The binder covers a patch of ornithine carbamoyltransferase where helices lie beside strands, offering aliphatic side chains and a tyrosine among several acidic residues. The binder is a 77-residue miniprotein that meets this surface with two helices. All structures and outcomes here are computed, with each verdict resting on a model's assessment of the interface rather than on an experiment.

Target sequence: MMKNLMTVSELDAKDISEMVRIARKFKNGKNGSLKKVKNKTLALIFQKPSTRTRLSFEIAMEQMGGNSIFLSESDLQISRGELIKDTARTLSEYVDIVAMRTYHNSDIQEFIDNSSIPVINALSNTNHPCQALSDIQTIIEKKKTLRNLKITWIGDSNNVLNDFLFAALKLGADFSIACPSKYSPNKGIIEVAKKIMRKNKSSLSISTDPMKAVIDSDVVVTDKIVSMGDKNKEGKKKAFLPKYRVTDKIMSKAKDDAIFMHCLPAVRGEEVSESVIDGKNSVIWQQVDNKLHMHKALIWSMLK

Starting binder: SDPNSPSNNNKVDILVVIAAALARKLREPGGKSPERRAHLIKKLRRVLAKVQRYKRAGNKKAVDADRIVAAKLREFT

Computed backbone of the complex, before any changes:
């Protein structure tokens, strides 16, 4: 099974399907033995605060009979040059698995290269693999398969999109992105996506008209337009809103049985209307529930 | 190698951070089974033993680290 998890681009379709299968077993109380997790220790190394992600991992370990400890970046000072190697080597002697939240994937890779224990990218500037895998689980539960499923992302290009896009394309989806031309996905991300879709008979289209992009979609997904790190928040809002707000009108162009997804937190009235996110098509609370089950599946699969 | 190399000094500092995190977990109110508590205390003992090896090897930072980590262990034993 996988040894580490940096990005979904490292997983093949079989790996993704297996993680979903295991997470669904945890969800239904039909998981395998927890013996390999009992009394094991997860270290959470966070360069940025993240209450939701931290709590989800802590609860996952607790419910499986393990322990977690929290190590802030300020405690470890790992951002200071070559300390990453010493931290990885030392921590490997006392904990069994690490989940990291960092700015740069290069820091995670350096940690992996010097670690004798599994490492999970909890969240980085470029990638959010755990969220992507749990969202794939939600789609499979609602739609059975991603093969030939039309998924439309409306909004900004970010770390959630990157891994979600990779996962969906590896499972055979027809993926559509609607965004302003100034905010289209990074060229490097698009090049990776092109290789994936050729290999897996999936497709990607990128356009600027969300009303056209969403036609006959099975899944409509958005995320927060403005994040705390954005320097030009007002310019970003003007570029996206109101045209890229997911409304009942936009949802009416999707299939009757389309689901709406948002990884949260959401700003009602900005990227999505209250009637959509709180409405009958929304599966956001299933997404929240499945994040816990996927964290359990990841930890369980990477231990011994 | 040099007992006071930058790398050895970093490792001693990291051991103190690990001990602090284990102690914080042990202080959390409620709910740990006796078995889970014992495993955390065992890890803290192992951290102390490693600090003491650095001290015996001549690492100067390990003198204070030994005192600090030993005090944390005494809190729970």
């Amino acid at each position: 099974m996988m040894k580490n998890l940096m990005t979904v681009s490292e997983l093949d379709a079989k790996d993704i399907s297996e993680m979903v299968r295991i997470a669904r077993k945890f969800k239904n109380g039909k998981n395998g033995s927890l013996k390999k997790v009992k009394n094991k220790t997860l270290a959470l190394i966070f360069q940025k605060p993240s209450t939701r992600t931290r709590l989800s991992f802590e609860i996952a370990m607790e419910q499986m009979g393990g322990n977690s400890i929290f190590l802030s970046e300020s405690d470890l000072q790992i951002s200071r040059g070559e300390l990453i190697k010493d931290t990885a080597r030392t921590l490997s002697e006392y904990v069994d698995i690490v989940a990291m939240r960092t700015y740069h994937n290069s820091d995670i890779q350096e940690f992996i290269d010097n670690s004798s224990i599994p490492v999970i990218n909890a969240l980085s500037n470029t990638n959010h693999p755990c969220q992507a895998l749990s969202d794939i689980q939600t789609i499979i539960e609602k739609k059975k398969t991603l093969r030939n499923l039309k998924i439309t992302w409306i909004g900004d290009s970010n770390n959630v999109l990157n891994d979600f896009l990779f996962a969906a394309l590896k499972l055979g989806a027809d993926f559509s992105i609607a965004c302003p031309s100034k905010y289209s996905p990074n060229k490097g991300i698009i090049e990776v996506a092109k290789k994936i879709m050729r290999k897996n008979k999936s497709s990607l289209s990128i356009s600027t008209d969300p009303m056209k992009a969403v036609i006959d979609s099975d899944v409509v997904v958005t995320d927060k337009i403005v994040s705390m790190g954005d320097k030009n928040k007002e310019g970003k809002k003007k570029a996206f809103l109101p045209k890229y707000r997911v409304t009942d009108k936009i949802m009416s162009k999707a299939k009757d049985d389309a689901i709406f997804m948002h990884c949260l937190p959401a700003v009602r009235g900005e990227e999505v209307s209250e009637s959509v996110i709180d409405g009958k098509n929304s599966v956001i609370w299933q997404q929240v529930d499945n994040k816990l089950h996927m964290h359990k599946a990841l930890i369980w699969s990477m231990l011994k | 190698s040099d007992p006071n190399s930058p790398s050895n000094n970093n490792k001693v500092d990291i051991l103190v951070v690990i001990a602090a995190a284990l102690a914080r977990k042990l202080r959390e109110p409620g709910g740990k089974s006796p078995e889970r508590r014992a495993h955390l205390i065992k890890k803290l003992r192992r951290v102390l033993a490693k600090v003491q090896r650095y001290k015996r090897a001549g690492n100067k930072k390990a003198v204070d680290a030994d005192r600090i980590v030993a005090a944390k262990l005494r809190e729970f034993t």

## Round 1: L22->I

What does L22->I do in the binder's first helix?

Prediction: It greatly diminishes binding. L22 only grazes target I69, yet with isoleucine the model cannot place the binder reliably. So light a contact does not explain the loss.

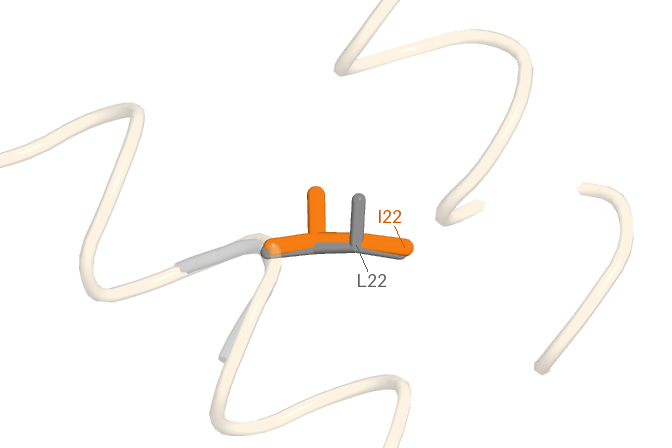
L22->I, with the old binder overlaid on the new pose, the old side chain gray and the new orange; target residues, blue in close-ups, are too distant to appear. The close-ups each come from a single predicted structure, whose polar contacts are dashed; a bond that most other predictions lack is treated as absent in the text.

## Round 2: R24->Q and R46->K

How does the design fare with R24->Q in the first helix and R46->K in the second?

Prediction: It is far inferior by the score. R24 forms a salt bridge with target D75 and a hydrogen bond to the backbone of target F70, while R46 bonds to the target's E93 backbone and rests against its Y94. The variant has no dependable pose, and the two mutations cannot be judged separately.

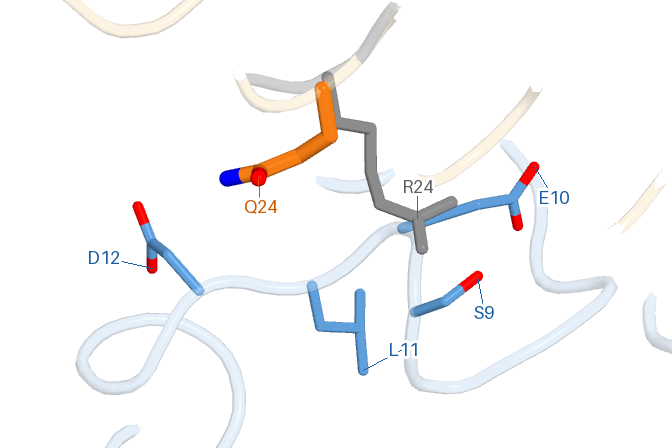
R24->Q near target S9, E10, L11 and D12, with the old binder overlaid on the new pose.

## Round 3: A21->Y and R36->A

What if A21->Y enlarges a first-helix side chain while R36->A trims one in the second?

Prediction: The design is far less likely to bind, by the model. Originally A21 sits against target I69, and R36 pairs with target E62 and bonds to the target's G66 backbone. The binder's placement now becomes uncertain, and either mutation could be responsible.

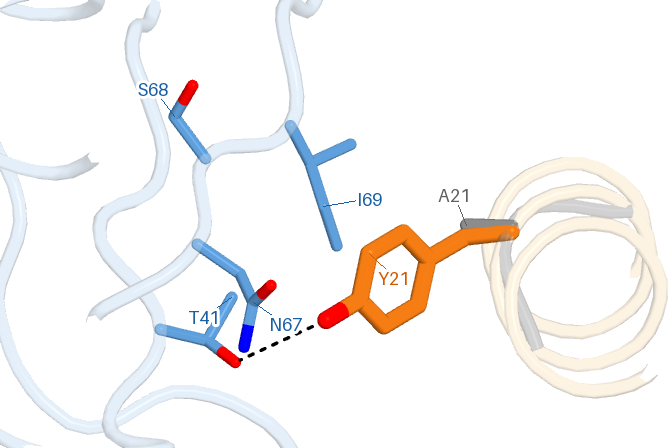
A21->Y near target T41, N67, S68 and I69, with the old binder overlaid on the new pose.

## Round 4: A21->L

What comes of A21->L alone?

Prediction: This is a much poorer predicted binder. Alanine's fit against target I69 gives way to an unreliable pose, which suggests too little room for leucine.

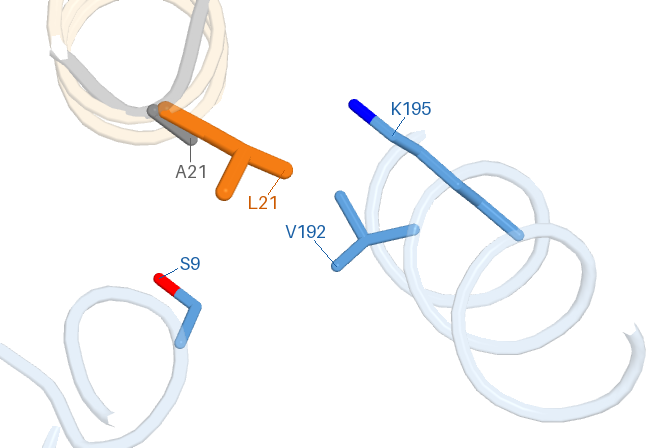
A21->L near target S9, V192 and K195, with the old binder overlaid on the new pose.

## Round 5: I18->V

How does the first helix respond to I18->V?

Prediction: The design is expected to bind far more weakly. I18 nestles against target L91 and Y94, whereas the valine variant finds no convincing placement. Being one carbon smaller, valine may fill this hydrophobic spot less well.

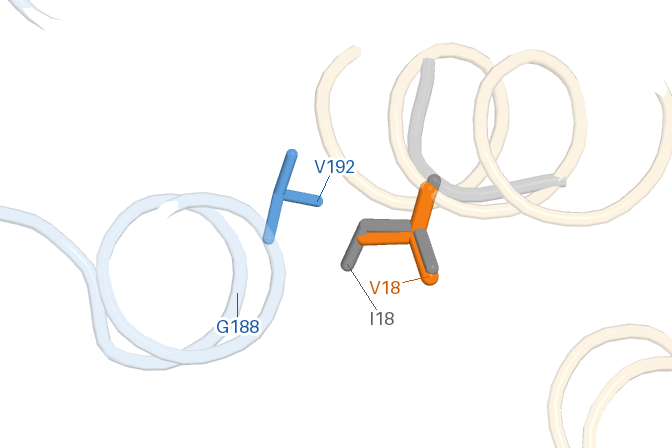
I18->V near target G188 and V192, with the old binder overlaid on the new pose.

## Round 6: R24->A

What is the effect of R24->A?

Prediction: It diminishes binding, by the model. Alanine can supply neither the salt bridge to target D75 nor the side-chain hydrogen bond to the target's F70 backbone. The pose becomes uncertain, so these links probably help position the binder.

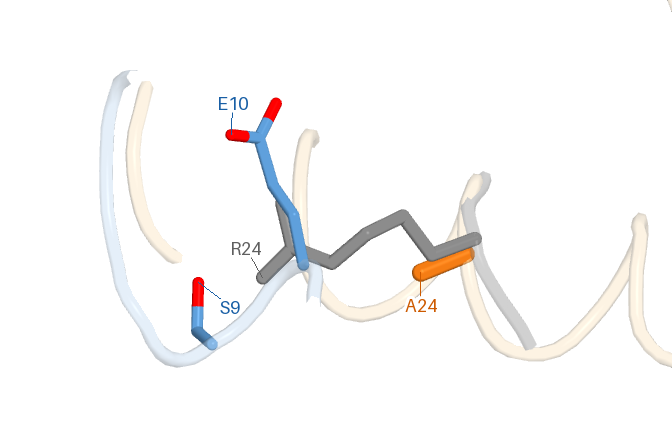
R24->A near target S9 and E10, with the old binder overlaid on the new pose.

## Round 7: I14->S

What happens when I14->S puts a small polar residue in the first helix?

Prediction: The result is far inferior by the score. I14 lies across target D86, T87 and T90, and with serine the model settles on no trustworthy arrangement. Covering that stretch of target helix probably takes more nonpolar bulk.

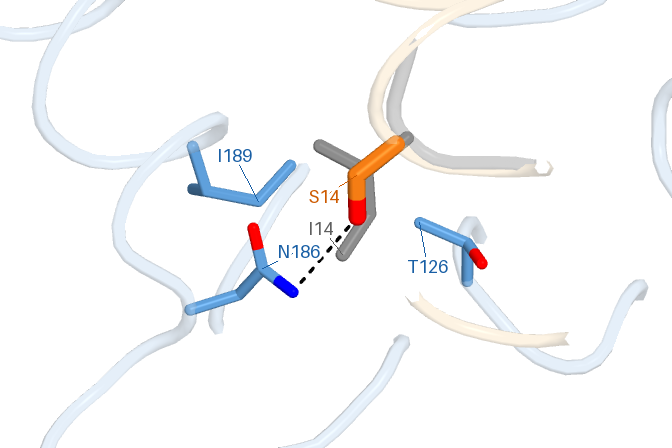
I14->S near target T126, N186 and I189, with the old binder overlaid on the new pose.

## Round 8: K32->L

What does K32->L do in the loop between the two helices?

Prediction: It greatly boosts modelled binding. Lysine has no lasting contact with the target, and leucine only brushes target N67, so the contacts leave the size of the gain unexplained. The mutation is carried forward in the best design so far.

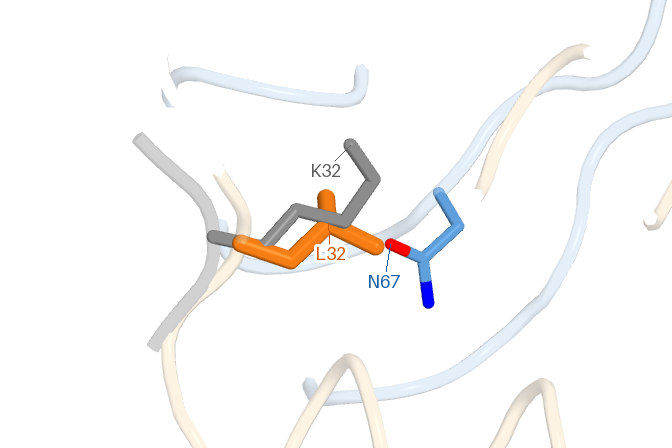
K32->L beside target N67.

## Round 9: L22->W and V47->Y

How do two aromatics, L22->W in the first helix and V47->Y in the second, compare with the best design so far?

Prediction: They make a much poorer predicted binder. W22 reaches target T41, N67 and I69, where leucine only skims the last. Y47 keeps valine's contact with target Y94, and binder K50 joins it.

However, binder K11 loses target D86, binder L15 loses target T90, and binder R24 loses its bond to the target's F70 backbone. The added bulk may shift the first helix, though neither mutation can be singled out.

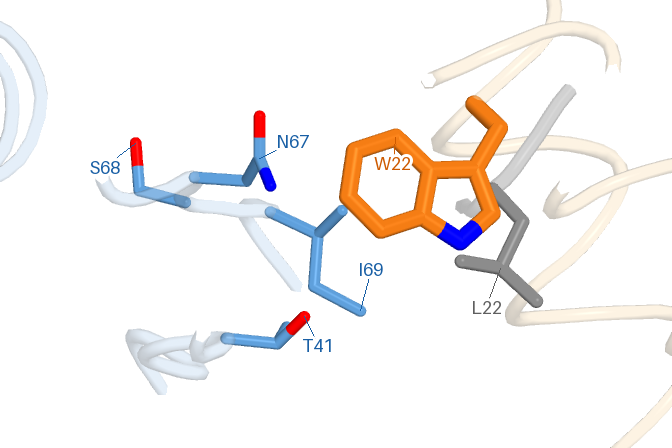
L22->W with target T41, N67, S68 and I69.

## Round 10: L22->F

And what of L22->F alone?

Prediction: The design is expected to bind more tightly. Leucine's glancing touch on target I69 becomes packing against the target's I69 and Y94. A phenyl ring plausibly spans a gap that leucine and isoleucine cannot, while tryptophan, tried only with another mutation, may be too large. F22 is kept.

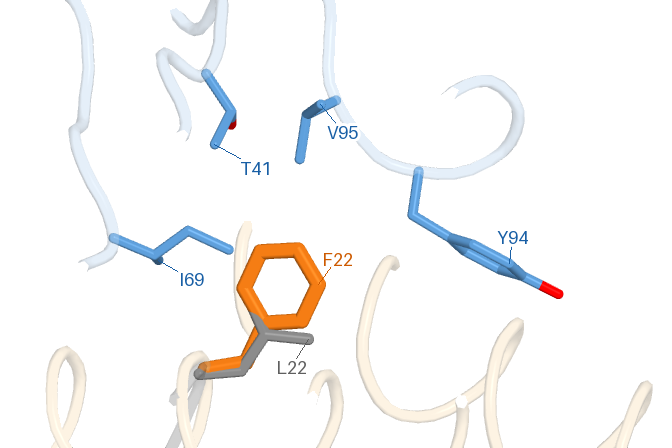
L22->F with target T41, I69, Y94 and V95.

## Round 11: V17->A and K43->I

What follows from V17->A in the first helix together with K43->I in the second?

Prediction: The pair is superior by the score. V17 rests on target D75 and L76, whereas alanine only skims these and target L71. I43 replaces lysine's hydrogen bond to the backbone of target Y94 with packing against that residue.

Binder A21 also gains target L71, and binder F22 gains target T41 and V95. The helices may be settling closer, but the credit cannot be divided. Both mutations join the best design so far.

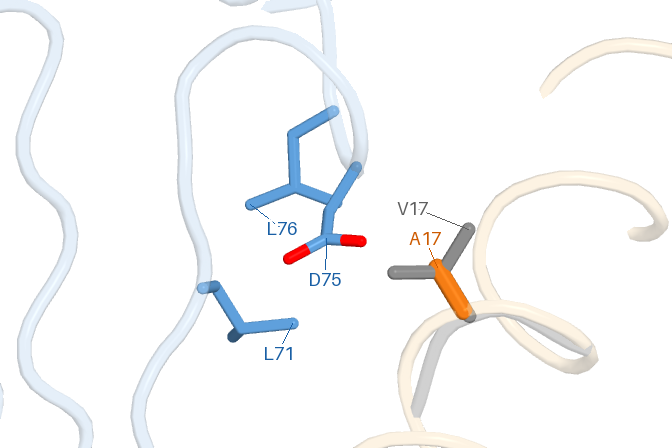
V17->A with target L71, D75 and L76.

## Round 12: A21->Y

How does A21->Y behave by itself in this setting?

Prediction: The design is far less likely to bind, by the model. Alanine fits against target I69 and L71, while tyrosine meets target F70, L71 and D75, hydrogen bonding to the last. Meanwhile binder I18 loses target T90, binder F22 loses target V95, and binder R24 loses its backbone bond to target F70. As with leucine, a larger residue here seems to prevent close seating.

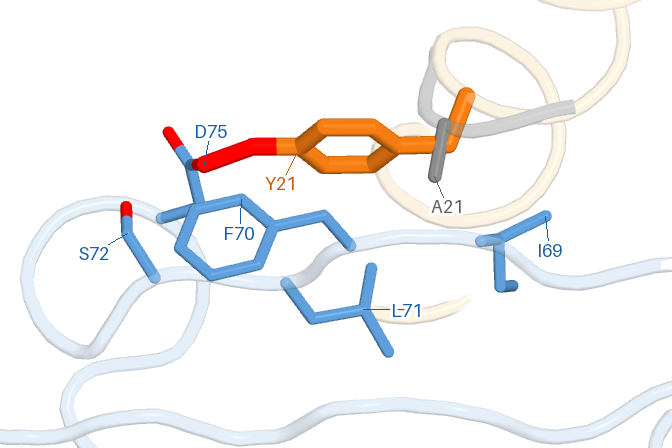
A21->Y with target I69, F70, L71, S72 and D75.

## Round 13: H39->Q

What does H39->Q do in the second helix?

Prediction: The design is about level by the score. Histidine lies against target N39 and bonds to its backbone, while glutamine hardly reaches it. Binder K25 picks up target S68, so either that compensates or the histidine's contacts count for little. H39 stays.

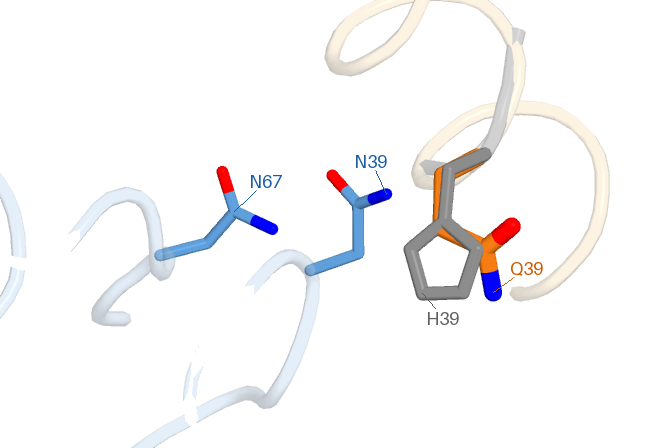
H39->Q with target N39 and N67.

## Round 14: E35->K

What if E35->K reverses a charge in the second helix?

Prediction: Modelled binding is essentially unchanged. A salt bridge with target K38 gives way to two neighbouring positive charges. Flexible side chains and surrounding water may soften both attraction and repulsion. E35 is retained.

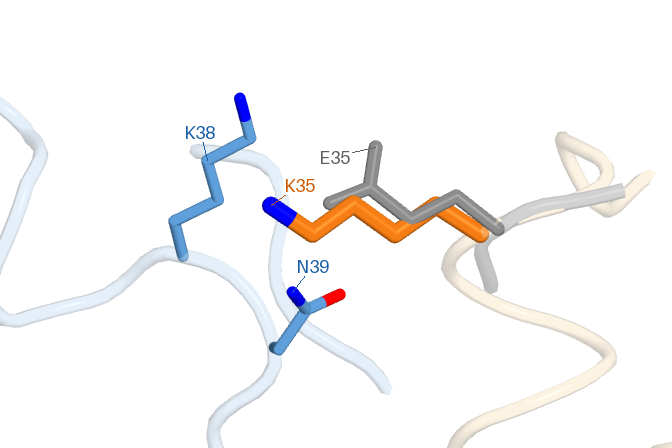
E35->K with target K38 and N39.

## Round 15: L15->Q

How does the design fare with L15->Q in the first helix?

Prediction: It is expected to bind more weakly. Leucine lies against target T90 and Y94. Glutamine keeps the tyrosine contact and adds a hydrogen bond to it, but loses the threonine. The bond apparently does not repay the lost nonpolar packing, and L15 stays.

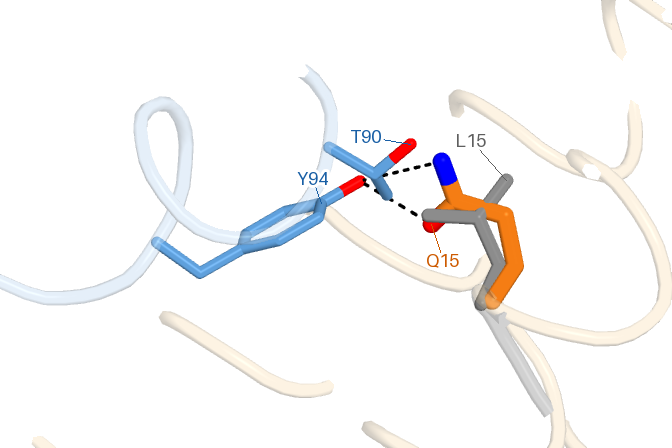
L15->Q with target T90 and Y94.

## Round 16: I18->V and V47->E

What results from combining I18->V with V47->E?

Prediction: This is a poorer predicted binder. I18 contacts target T90, L91 and Y94, of which valine keeps only L91. E47 still meets target Y94, but brings a charge beside its ring. The lost packing agrees with round 5, although either mutation may contribute, and neither is kept.

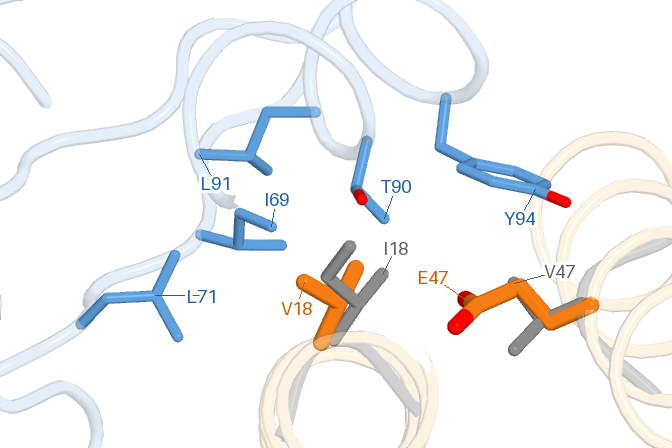
I18->V and V47->E with target I69, L71, T90, L91 and Y94.

## Round 17: H39->N

What does H39->N bring to the second helix?

Prediction: The design is about as likely to bind as before, by the model. The binder's new asparagine still lies against target N39 but lacks histidine's backbone hydrogen bond. As with glutamine, that bond appears dispensable. The best design so far keeps H39.

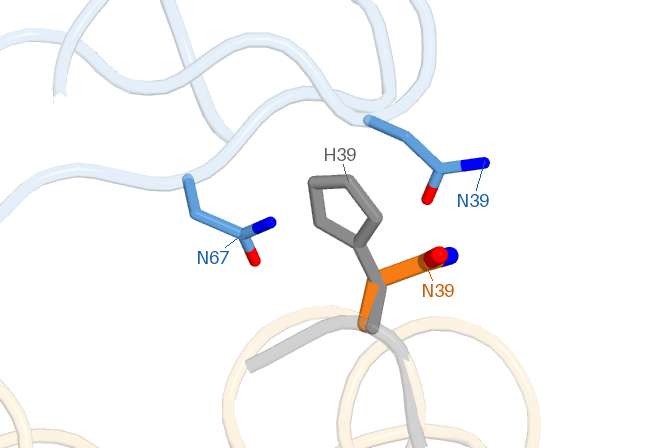
Binder H39->N with the target's N39 and N67.

## What the predictions favor

The best design overall carries V17->A, L22->F, K32->L and K43->I. It is far superior to the start by the score, and its interface is predicted with confidence.

Final binder: SDPNSPSNNNKVDILVAIAAAFARKLREPGGLSPERRAHLIKILRRVLAKVQRYKRAGNKKAVDADRIVAAKLREFT

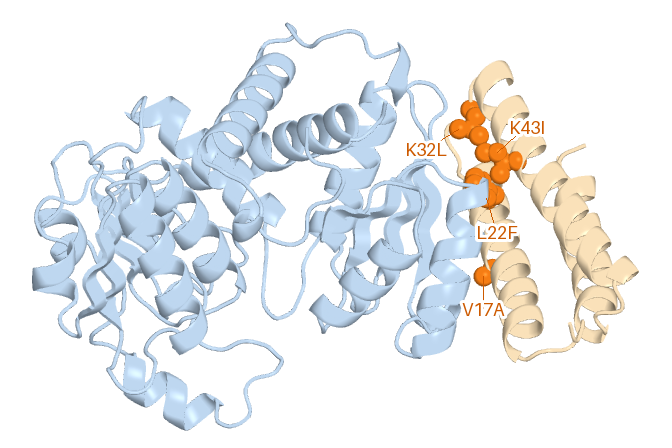
The final complex, with the target pale blue, the binder pale orange and side chains that differ from the start as orange spheres.

The predictions favor a nonpolar face on the binder's first helix, with I14, L15 and I18 covering the target helix around T90 and Y94. They favor a small alanine at binder position 21, against target I69 and L71, and phenylalanine at 22, against target T41, I69 and V95. Binder R24 adds a polar anchor to the target's D75 and F70 backbone.

Leucine is strongly preferred to lysine at binder loop position 32, for reasons the contacts do not reveal. Binder A17 and I43 are favored as a pair, with I43 joining R46 and V47 around target Y94. Binder positions 35 and 39 tolerate the polar replacements tried.

The predictions argue against bulk at binder position 21, isoleucine at 22, the pairing of W22 with Y47, removal of R24, and smaller or more polar residues along the stretch formed by 14, 15 and 18.